An antibody Fv against a DUF2188 domain-containing protein from Microvirga

A glutamate on a short loop between two strands marks the site that this antibody Fv addresses on its target, a DUF2188 domain-containing protein from Microvirga. All structures and outcomes described here are computed predictions, untested by experiment.

Target: MDDYFVIQPIGGLWTVVSSEIIVARCPTLPEAIKAAVQVASRTAAYGRRVQVLVDEPEGGRAIIWDSTRDGYSAA

Starting Fv: VH: EVQLQQSGAELVRPGASVKLSCTASGFTFTDNLIHWVKQRPEQGLEWIGRILPKDGDTRYAPKFQDKATITADTSSNTAYLQLSSLTSEDTAVYYCTRSSDRILLALAYWGQGTTLTVSS VL: DIQMTQTTSSLSASLGDRVTISCRASQDILVILNWYQQKPDGTVKLLIYYANNLASGVPSRFSGSGSGTDYSLTISNLEQEDIATYFCQQSLSYPWTFGGGTKLEIK

Predicted complex (target, then binder):
């Protein structure tokens, strides 16, 4: 059972969305990724696979963090 | 090819319960939130709530918290809206709907609607 | 809850006209504002998402604008097929809420 955090450009801000809930809105993509990975790492501590995805303005979608391949810790 | 097929019109009496269905095809049912929307001509569109089928997690608008129960059956790719203690205020068209993968915060796909009439 | 208000409940215009439908939110909705078209047969489709983005397959005579609390939908070069009711909707936070609708008729 996988959980997803998707980072999309919405209204000029990089917006982190999970299950149709806005988790963060950031002026830059690096800030949005940091915010998304922090929340995703806490979620992964409950034993679920979690992925952070970025939707590029030109249409691509990339997995930029995955709890099964990347490290995580309770911060 | 995303399709949300809703059950047919219902005529029911006040005080009864009814269960409306929404059968999904063309996407992974378990991973996608299914929403329900009520429409009365005088009241416009009202968001009832939504479910994530894979774990049954639901959210409801406060107005519908004690009126509506949303469930899903992952074996049949079907979401349900159950309405209890029916009154004339429940006479409406009910839509199921979902977002798309790229437009997460808008309702991109709509079922055809189910007309519910509550009459003595 | 975020209230969405469409003060014009019905609007009559001629073919070829430019029409603007207004929508106001009770608080800033951060351009997370969508527009839907409901045809007389009850068919609903997404027209505009996030204030100003055209949904797939929507003619370019439709456009959206606005920010903060004030948003609008513009239909240029009005056509017979544009007879419908138009709803705005916010998805910033649950419960998601709709405007009361603006019914467009062609005289």
């Amino acid at each position: 059972m996988d959980d997803y955090f998707v980072i999309q450009p919405i209204g000029g801000l990089w917006t982190v969305v999970s299950s149709e809930i806005i988790v963060a809105r950031c002026p830059t993509l690096p800030e949005a990724i940091k915010a998304a990975v922090q929340v995703a790492s806490r979620t992964a501590a409950y034993g679920r696979r979690v992925q952070v995805l970025v939707d590029e303005p030109e249409g691509g979608r990339a997995i930029i963090w995955d709890s099964t391949r990347d490290g995580y810790s309770a911060a | 090819e995303v399709q949300l097929q809703q059950s047919g019109a219902e005529l029911v009496r006040p005080g009864a319960s009814v269960k409306l269905s929404c059968t999904a095809s063309g996407f992974t049912f378990t991973d996608n939130l299914i929403h329900w929307v009520k429409q009365r001509p005088e009241q416009g569109l009202e968001w009832i709530g939504r479910i994530l089928p894979k774990d049954g997690d639901t959210r409801y608008a406060p107005k519908f918290q004690d009126k509506a129960t949303i469930t899903a059956d992952t074996s049949s790719n079907t979401a349900y809206l159950q309405l209890s203690s029916l009154t004339s205020e429940d006479t409406a068209v009910y839509y199921c709907t979902r977002s798309s993968d790229r437009i997460l915060l808008a309702l991109a796909y709509w079922g055809q609607g189910t007309t519910l009439t509550v009459s003595s | 809850d975020i209230q969405m208000t469409q003060t014009t409940s019905s609007l009559s215009a001629s073919l070829g006209d430019r029409v603007t439908i207004s929508c106001r939110a009770s608080q800033d909705i951060l351009v997370i504002l969508n527009w839907y078209q409901q045809k007389p047969d009850g068919t609903v489709k997404l027209l505009i998402y996030y204030a100003n983005n055209l949904a797939s397959g929507v003619p370019s005579r439709f456009s959206g604008s606005g920010s903060g609390t004030d948003y609008s939908l513009t239909i240029s070069n009005l056509e017979q097929e544009d007879i419908a009711t138009y709803f705005c909707q916010q998805s910033l936070s649950y419960p998601w809420t709709f405007g009361g609708g603006t019914k467009l008729e062609i005289k």

HC and LC denote the antibody's heavy and light chains, numbered sequentially rather than by an antibody scheme. The glutamate, target Glu20, initially accepts hydrogen bonds from HC His35, HC Ser99 and LC Tyr94, while the third HC loop lies across the adjoining strands. Each design is compared with the template, the best design so far.

Given HC L105F/LC L92F, the model would expect greatly diminished binding. In the template, HC Leu105 fits against target Val17, Glu20 and Ile22, and LC Leu92 grazes the same isoleucine. With two phenylalanines, the Fv cannot be placed reliably. Crowding is plausible, but neither ring can be blamed alone.

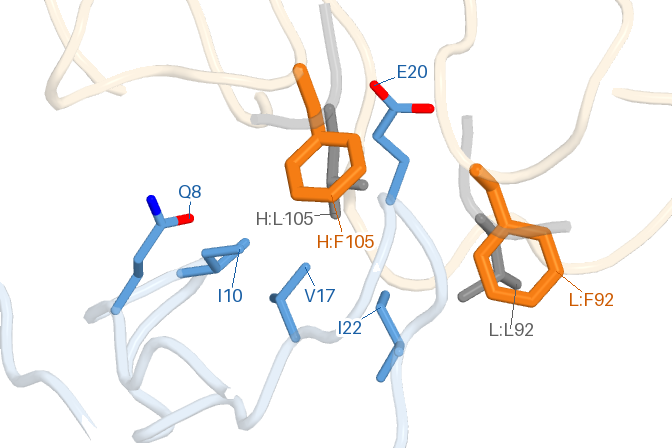
HC L105F/LC L92F is shown near target Val17, Glu20 and Ile22, with old side chains gray, new ones orange and target residues blue. Dashes in these pictures mark polar contacts in a single prediction; some don't hold up in repeat predictions, and the text doesn't count them.

The thing to know about LC L92D is that it strengthens the predicted interaction. A leucine that scarcely reaches target Ile22 becomes an aspartate that forms a salt bridge with target Arg25. The charge pair appears to outweigh losses elsewhere: the hydrogen bonds from HC Lys54 to the target Asp2 backbone and from LC Tyr94 to target Glu20, and the contact of LC Val31 with target Gly11. This design becomes the template.

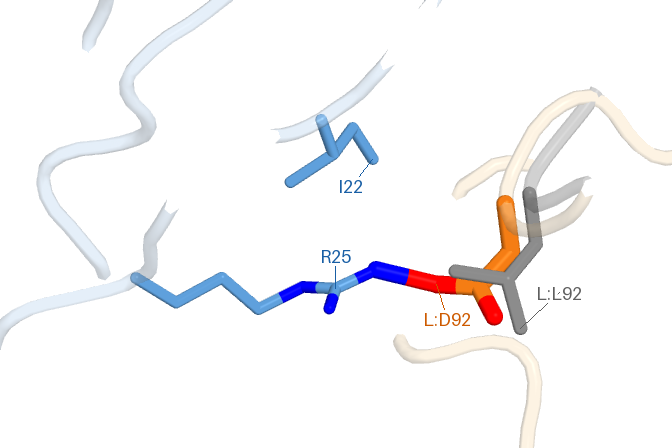
LC L92D is shown with target Ile22 and Arg25.

The takeaway for HC L105V/LC Y94P is that modelled binding deteriorates. The shorter HC valine still meets target Glu20 but lets go of Val17 and Ile22. The LC proline keeps the tyrosine's contact with target Ile21 and adds Glu20, while HC Arg102 shifts from target Arg61 toward Asp55, Gly59 and Gly60. Lost hydrophobic packing is a likely cost, though the proline may contribute.

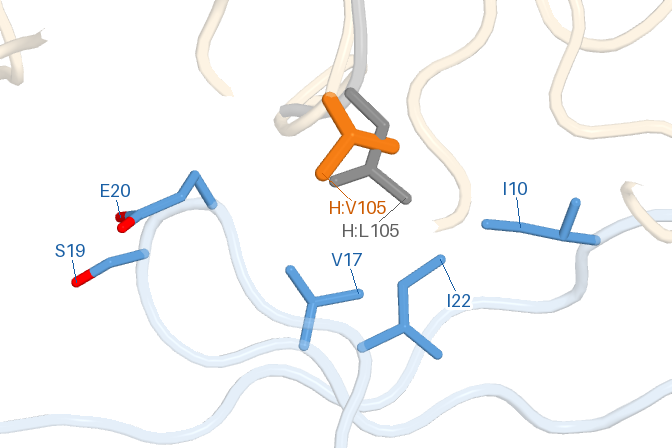
HC L105V is shown with target Val17, Glu20 and Ile22.

Here HC D55Q is examined, and predicted binding is sharply diminished by it. The template's aspartate rests against target Met1 and pairs with target Arg48. Glutamine is longer and uncharged, and the design yields no dependable binding geometry. Either the lost charge pair or the added length could be responsible.

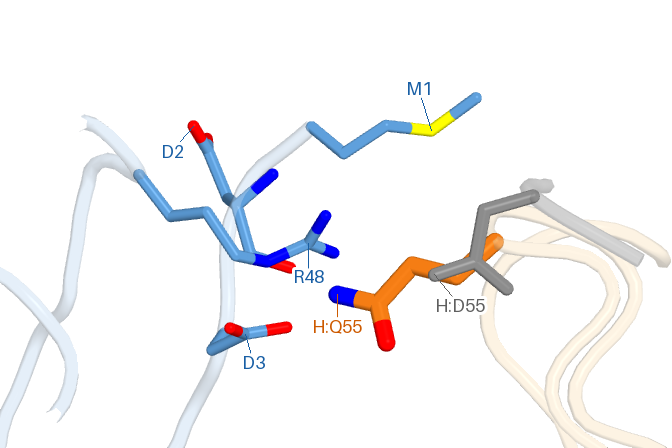
HC D55Q is laid onto the template's pose beside target Met1, Asp2, Asp3 and Arg48.

One would expect the HC R102N/LC Y50V design to bind far more weakly than the template. HC Arg102 hydrogen-bonds to target Gln8 through its main chain, reaches the target Gly59 backbone and lies along target Arg61. LC Tyr50 covers target Ile10. With both shortened, no convincing complex emerges, perhaps because two supports are withdrawn together.

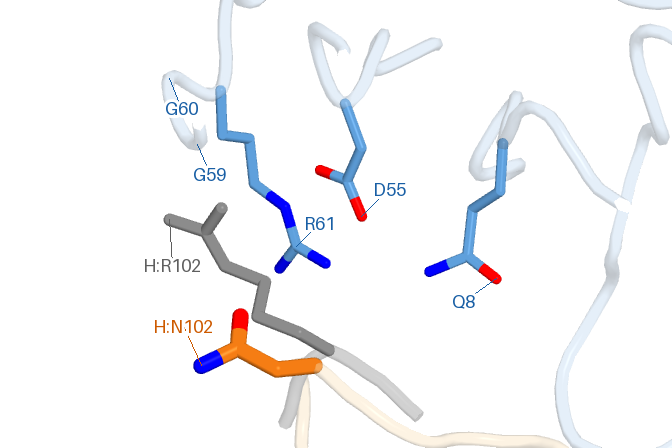
HC R102N is laid onto the template's pose beside target Gln8, Gly59 and Arg61.

Given LC Y94E, the model would expect much poorer binding. The tyrosine leans on target Ile21, whereas the glutamate hydrogen-bonds to target Tyr46 with the Fv docked differently. An acid so near target Glu20 may disfavor the original arrangement, and the new hydrogen bond evidently does not compensate.

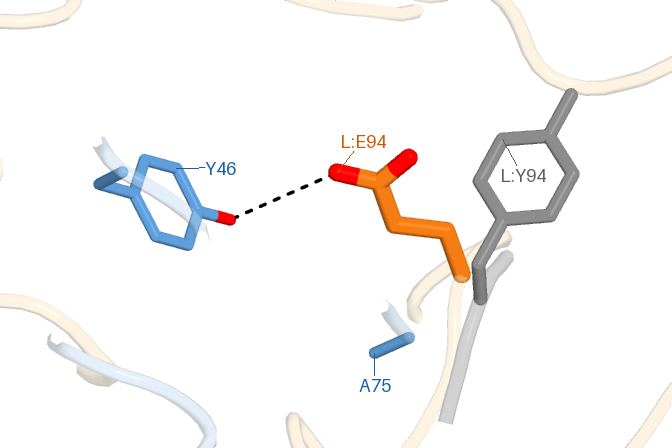
LC Y94E is shown with target Tyr46 and Ala75, with the template laid onto the new pose.

The thing to know about HC D55M/LC Y50F is that it greatly weakens the computed interaction. Methionine keeps the contact with target Met1 but forfeits the salt bridge to target Arg48. Phenylalanine, lacking only the tyrosine's hydroxyl, still covers target Ile10. The salt bridge is the visible loss, but its effect cannot be separated from that of the hydroxyl.

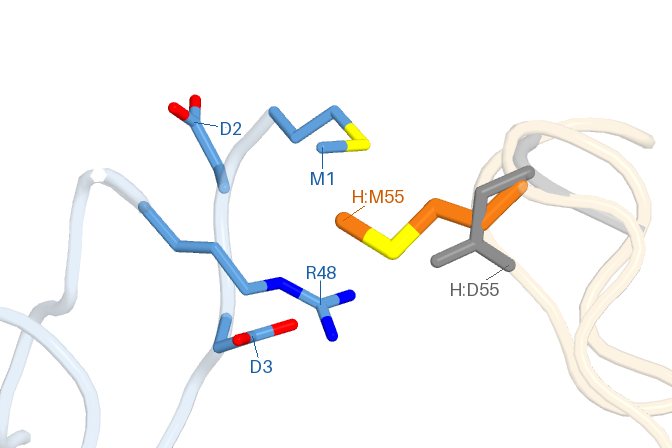
HC D55M is shown with target Met1, Asp2, Asp3 and Arg48.

For HC K54M/LC D92Y, the takeaway is that predicted binding deteriorates. Methionine touches target Met1 as the lysine does. The LC tyrosine trades the salt bridge with target Arg25 for packing against target Ile22, and HC Arg102 gains contacts with target Gly59 and Gly60. The result fits the earlier suggestion that charge serves LC position 92 better than bulk, although the HC change may share the cost.

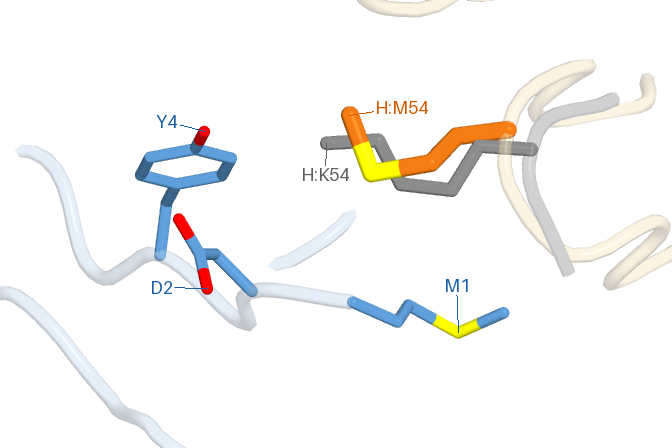
HC K54M is shown with target Met1, Asp2 and Tyr4.

Here LC L30Y is examined, and modelled binding is enhanced by it. Both leucine and tyrosine lie against target Arg25, so no new partner explains the gain. A flat aromatic ring may simply suit the arginine's planar, charged group better. This design becomes the template, carrying LC Asp92 with it.

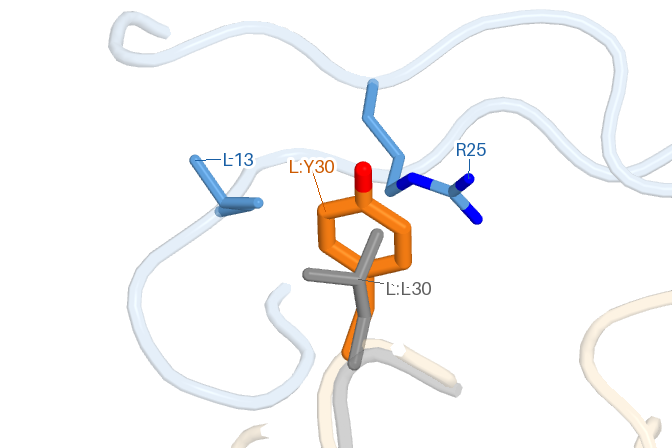
LC L30Y is shown with target Leu13 and Arg25.

One would expect the HC D55N design to bind about as tightly as the template. In this template the aspartate touches target Met1 but has no salt bridge to target Arg48, and the asparagine makes no persistent contact. With no charge pair to lose, a neutral residue of similar size apparently costs little. The change is not kept.

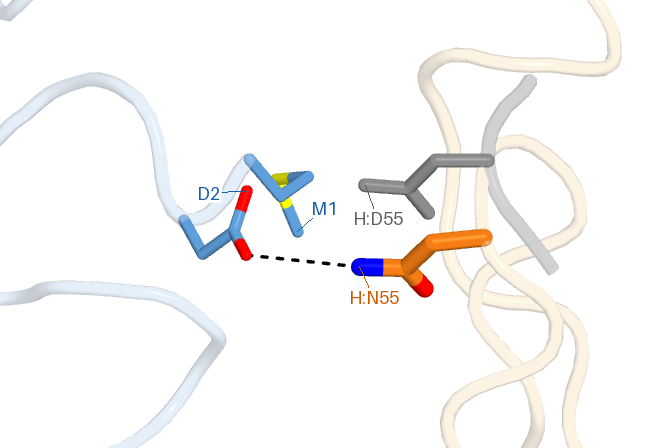
HC D55N is shown with target Met1 and Asp2.

Given HC R102S, the model would expect diminished binding. Serine preserves the main-chain hydrogen bond to target Gln8 but loses the bond to the target Gly59 backbone and the packing along target Arg61. LC Tyr94 regains its bond to target Glu20, without rescuing the design. The arginine's reach seems worth the price of placing two positive charges close together.

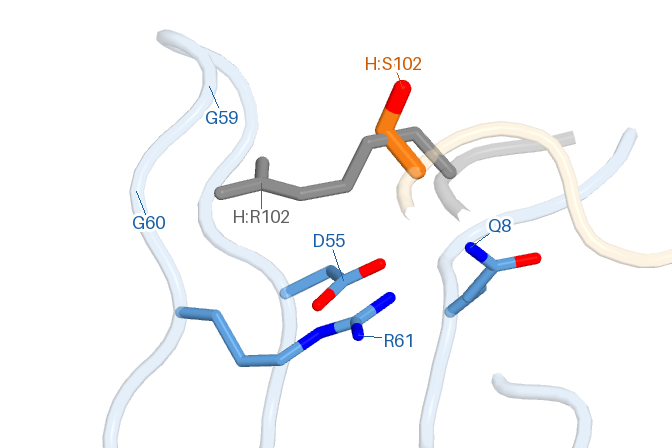
HC R102S is shown with target Gln8, Gly59 and Arg61.

The thing to know about HC D55I/LC Y50V is that it severely weakens the predicted interaction. The isoleucine leaves target Met1 and only brushes Arg48, and the valine hardly reaches target Ile10, which the tyrosine covers. HC Leu104 also loses touch with target Gln8 and Val17, suggesting that the disturbance spreads beyond the altered positions.

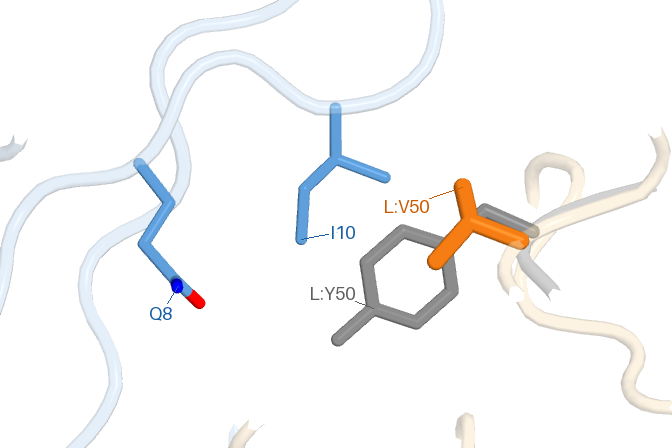
LC Y50V is shown with target Gln8 and Ile10.

The takeaway for HC L33I/LC Y30W is that computed binding improves. In the template, HC Leu33 touches only target Ser19, while isoleucine also reaches Glu20. The LC tryptophan keeps the tyrosine's contact with target Arg25 and extends its larger ring system to target Leu13. Either gain in packing could be responsible, and both changes pass into the new template.

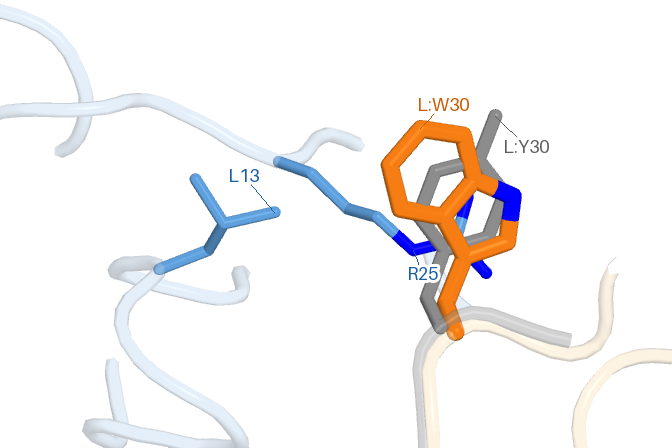
LC Y30W is shown with target Leu13 and Arg25.

Here LC Y50V is examined alone, and predicted binding is greatly diminished by it. Valine again makes only glancing contact with target Ile10. Farther away, HC Ile33 loses target Ser19 and Glu20, and HC His35 loses its hydrogen bond to that glutamate. New salt bridges, from HC Arg50 to target Glu20 and from HC Arg102 to target Asp55, do not make up the difference. The tyrosine probably helps seat the whole Fv, and its loss could account for both earlier designs that carry this valine.

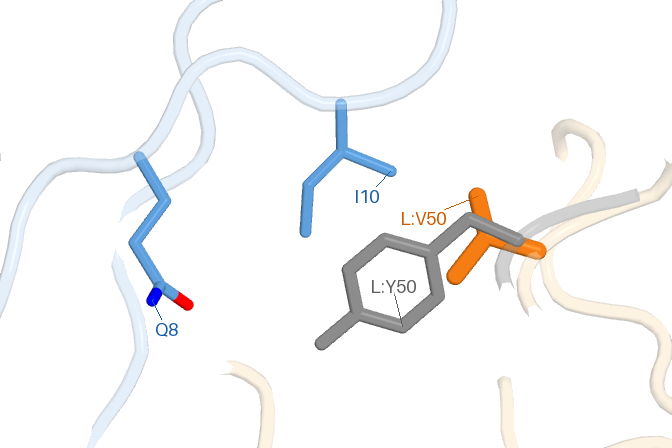
LC Y50V is shown beside target Gln8 and Ile10.

One would expect the HC D55A design to bind roughly as well as the template. The aspartate now only skims target Arg48, and alanine settles against target Met1. Target Glu20 gains packing from LC Tyr94 and loses its hydrogen bond from HC Ser99. HC position 55 appears peripheral in this setting, and the template stands.

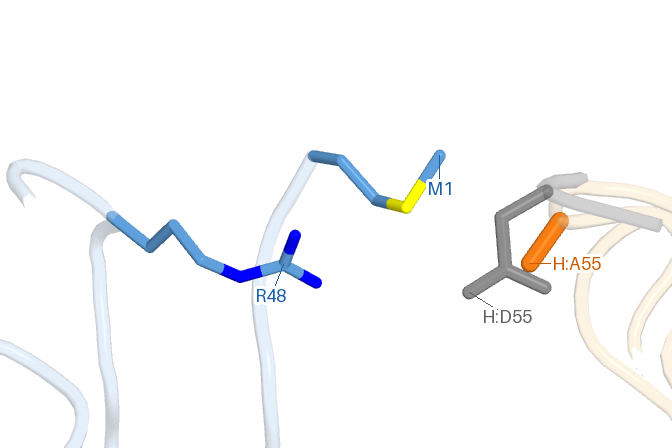
HC D55A is shown with target Met1 and Arg48.

Given HC L104W, the model would expect far weaker binding. Leucine nestles among target Val6, Gln8 and Val17, but tryptophan retains only Val6, and the main-chain hydrogen bond from HC Asp101 to target Arg61 disappears. The indole is probably too large for this spot and displaces the loop.

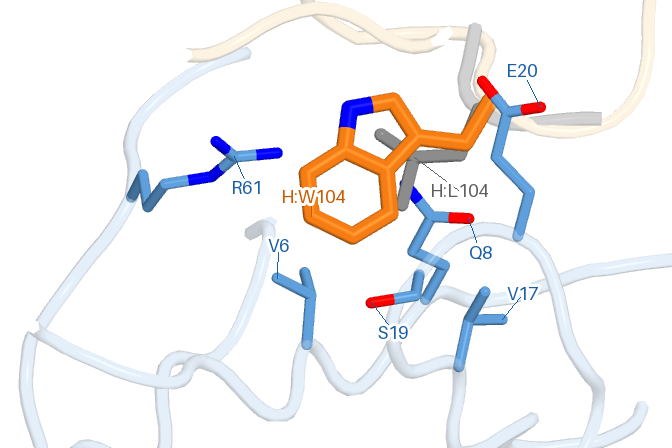
HC L104W is shown with target Val6, Gln8, Val17 and Arg61.

The thing to know about HC I33S is that it leaves predicted binding essentially alone. Packing against target Ser19 and Glu20 gives way to a hydrogen bond with that glutamate, which also gains a salt bridge from HC Arg50 and loses its bond from HC Ser99. Polar contacts seem to replace nonpolar ones at about equal value, and the isoleucine stays.

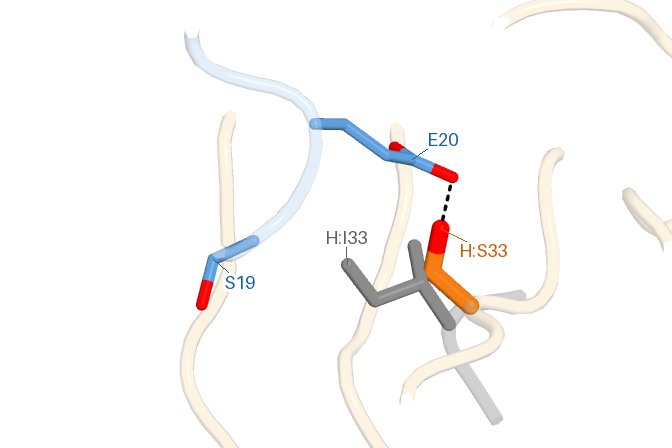
HC I33S is shown with target Ser19 and Glu20.

The best design overall is HC L33I/LC L30W/LC L92D. It is predicted to bind far better than the starting Fv, and its interface is modelled with confidence.

Final Fv: VH: EVQLQQSGAELVRPGASVKLSCTASGFTFTDNIIHWVKQRPEQGLEWIGRILPKDGDTRYAPKFQDKATITADTSSNTAYLQLSSLTSEDTAVYYCTRSSDRILLALAYWGQGTTLTVSS VL: DIQMTQTTSSLSASLGDRVTISCRASQDIWVILNWYQQKPDGTVKLLIYYANNLASGVPSRFSGSGSGTDYSLTISNLEQEDIATYFCQQSDSYPWTFGGGTKLEIK

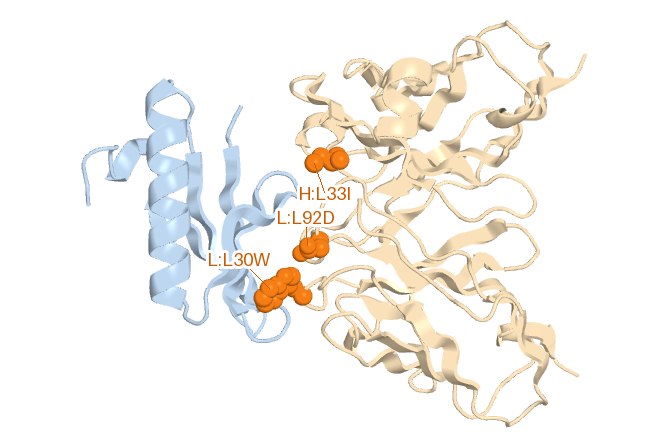
The final complex is shown with the target pale blue, the Fv pale orange and the side chains that differ from the start as orange spheres.

The predictions favor a binder that attends closely to target Arg25, with an acid at LC position 92 to pair with its charge and a broad aromatic ring at LC position 30 to lie against it and reach target Leu13. They also favor keeping LC Tyr50 over target Ile10, the long side chain of HC Arg102 beside target Gly59 and Arg61, and leucines at HC positions 104 and 105 on the patch formed by target Val6, Val17 and Ile22. The case for HC Leu105 rests on paired changes only.

Around target Glu20, the favored arrangement combines hydrogen bonds from HC His35, HC Ser99 and LC Tyr94 with packing from LC Trp96, while HC position 33 accepts isoleucine or serine. HC position 55 tolerates asparagine or alanine in templates lacking its salt bridge, but every design with glutamine, methionine or isoleucine there fares badly, the latter two alongside other changes. Above all, the predictions argue against a bulky ring at HC position 104, an acid at LC position 94, and trimming the side chains at LC position 50 or HC position 102.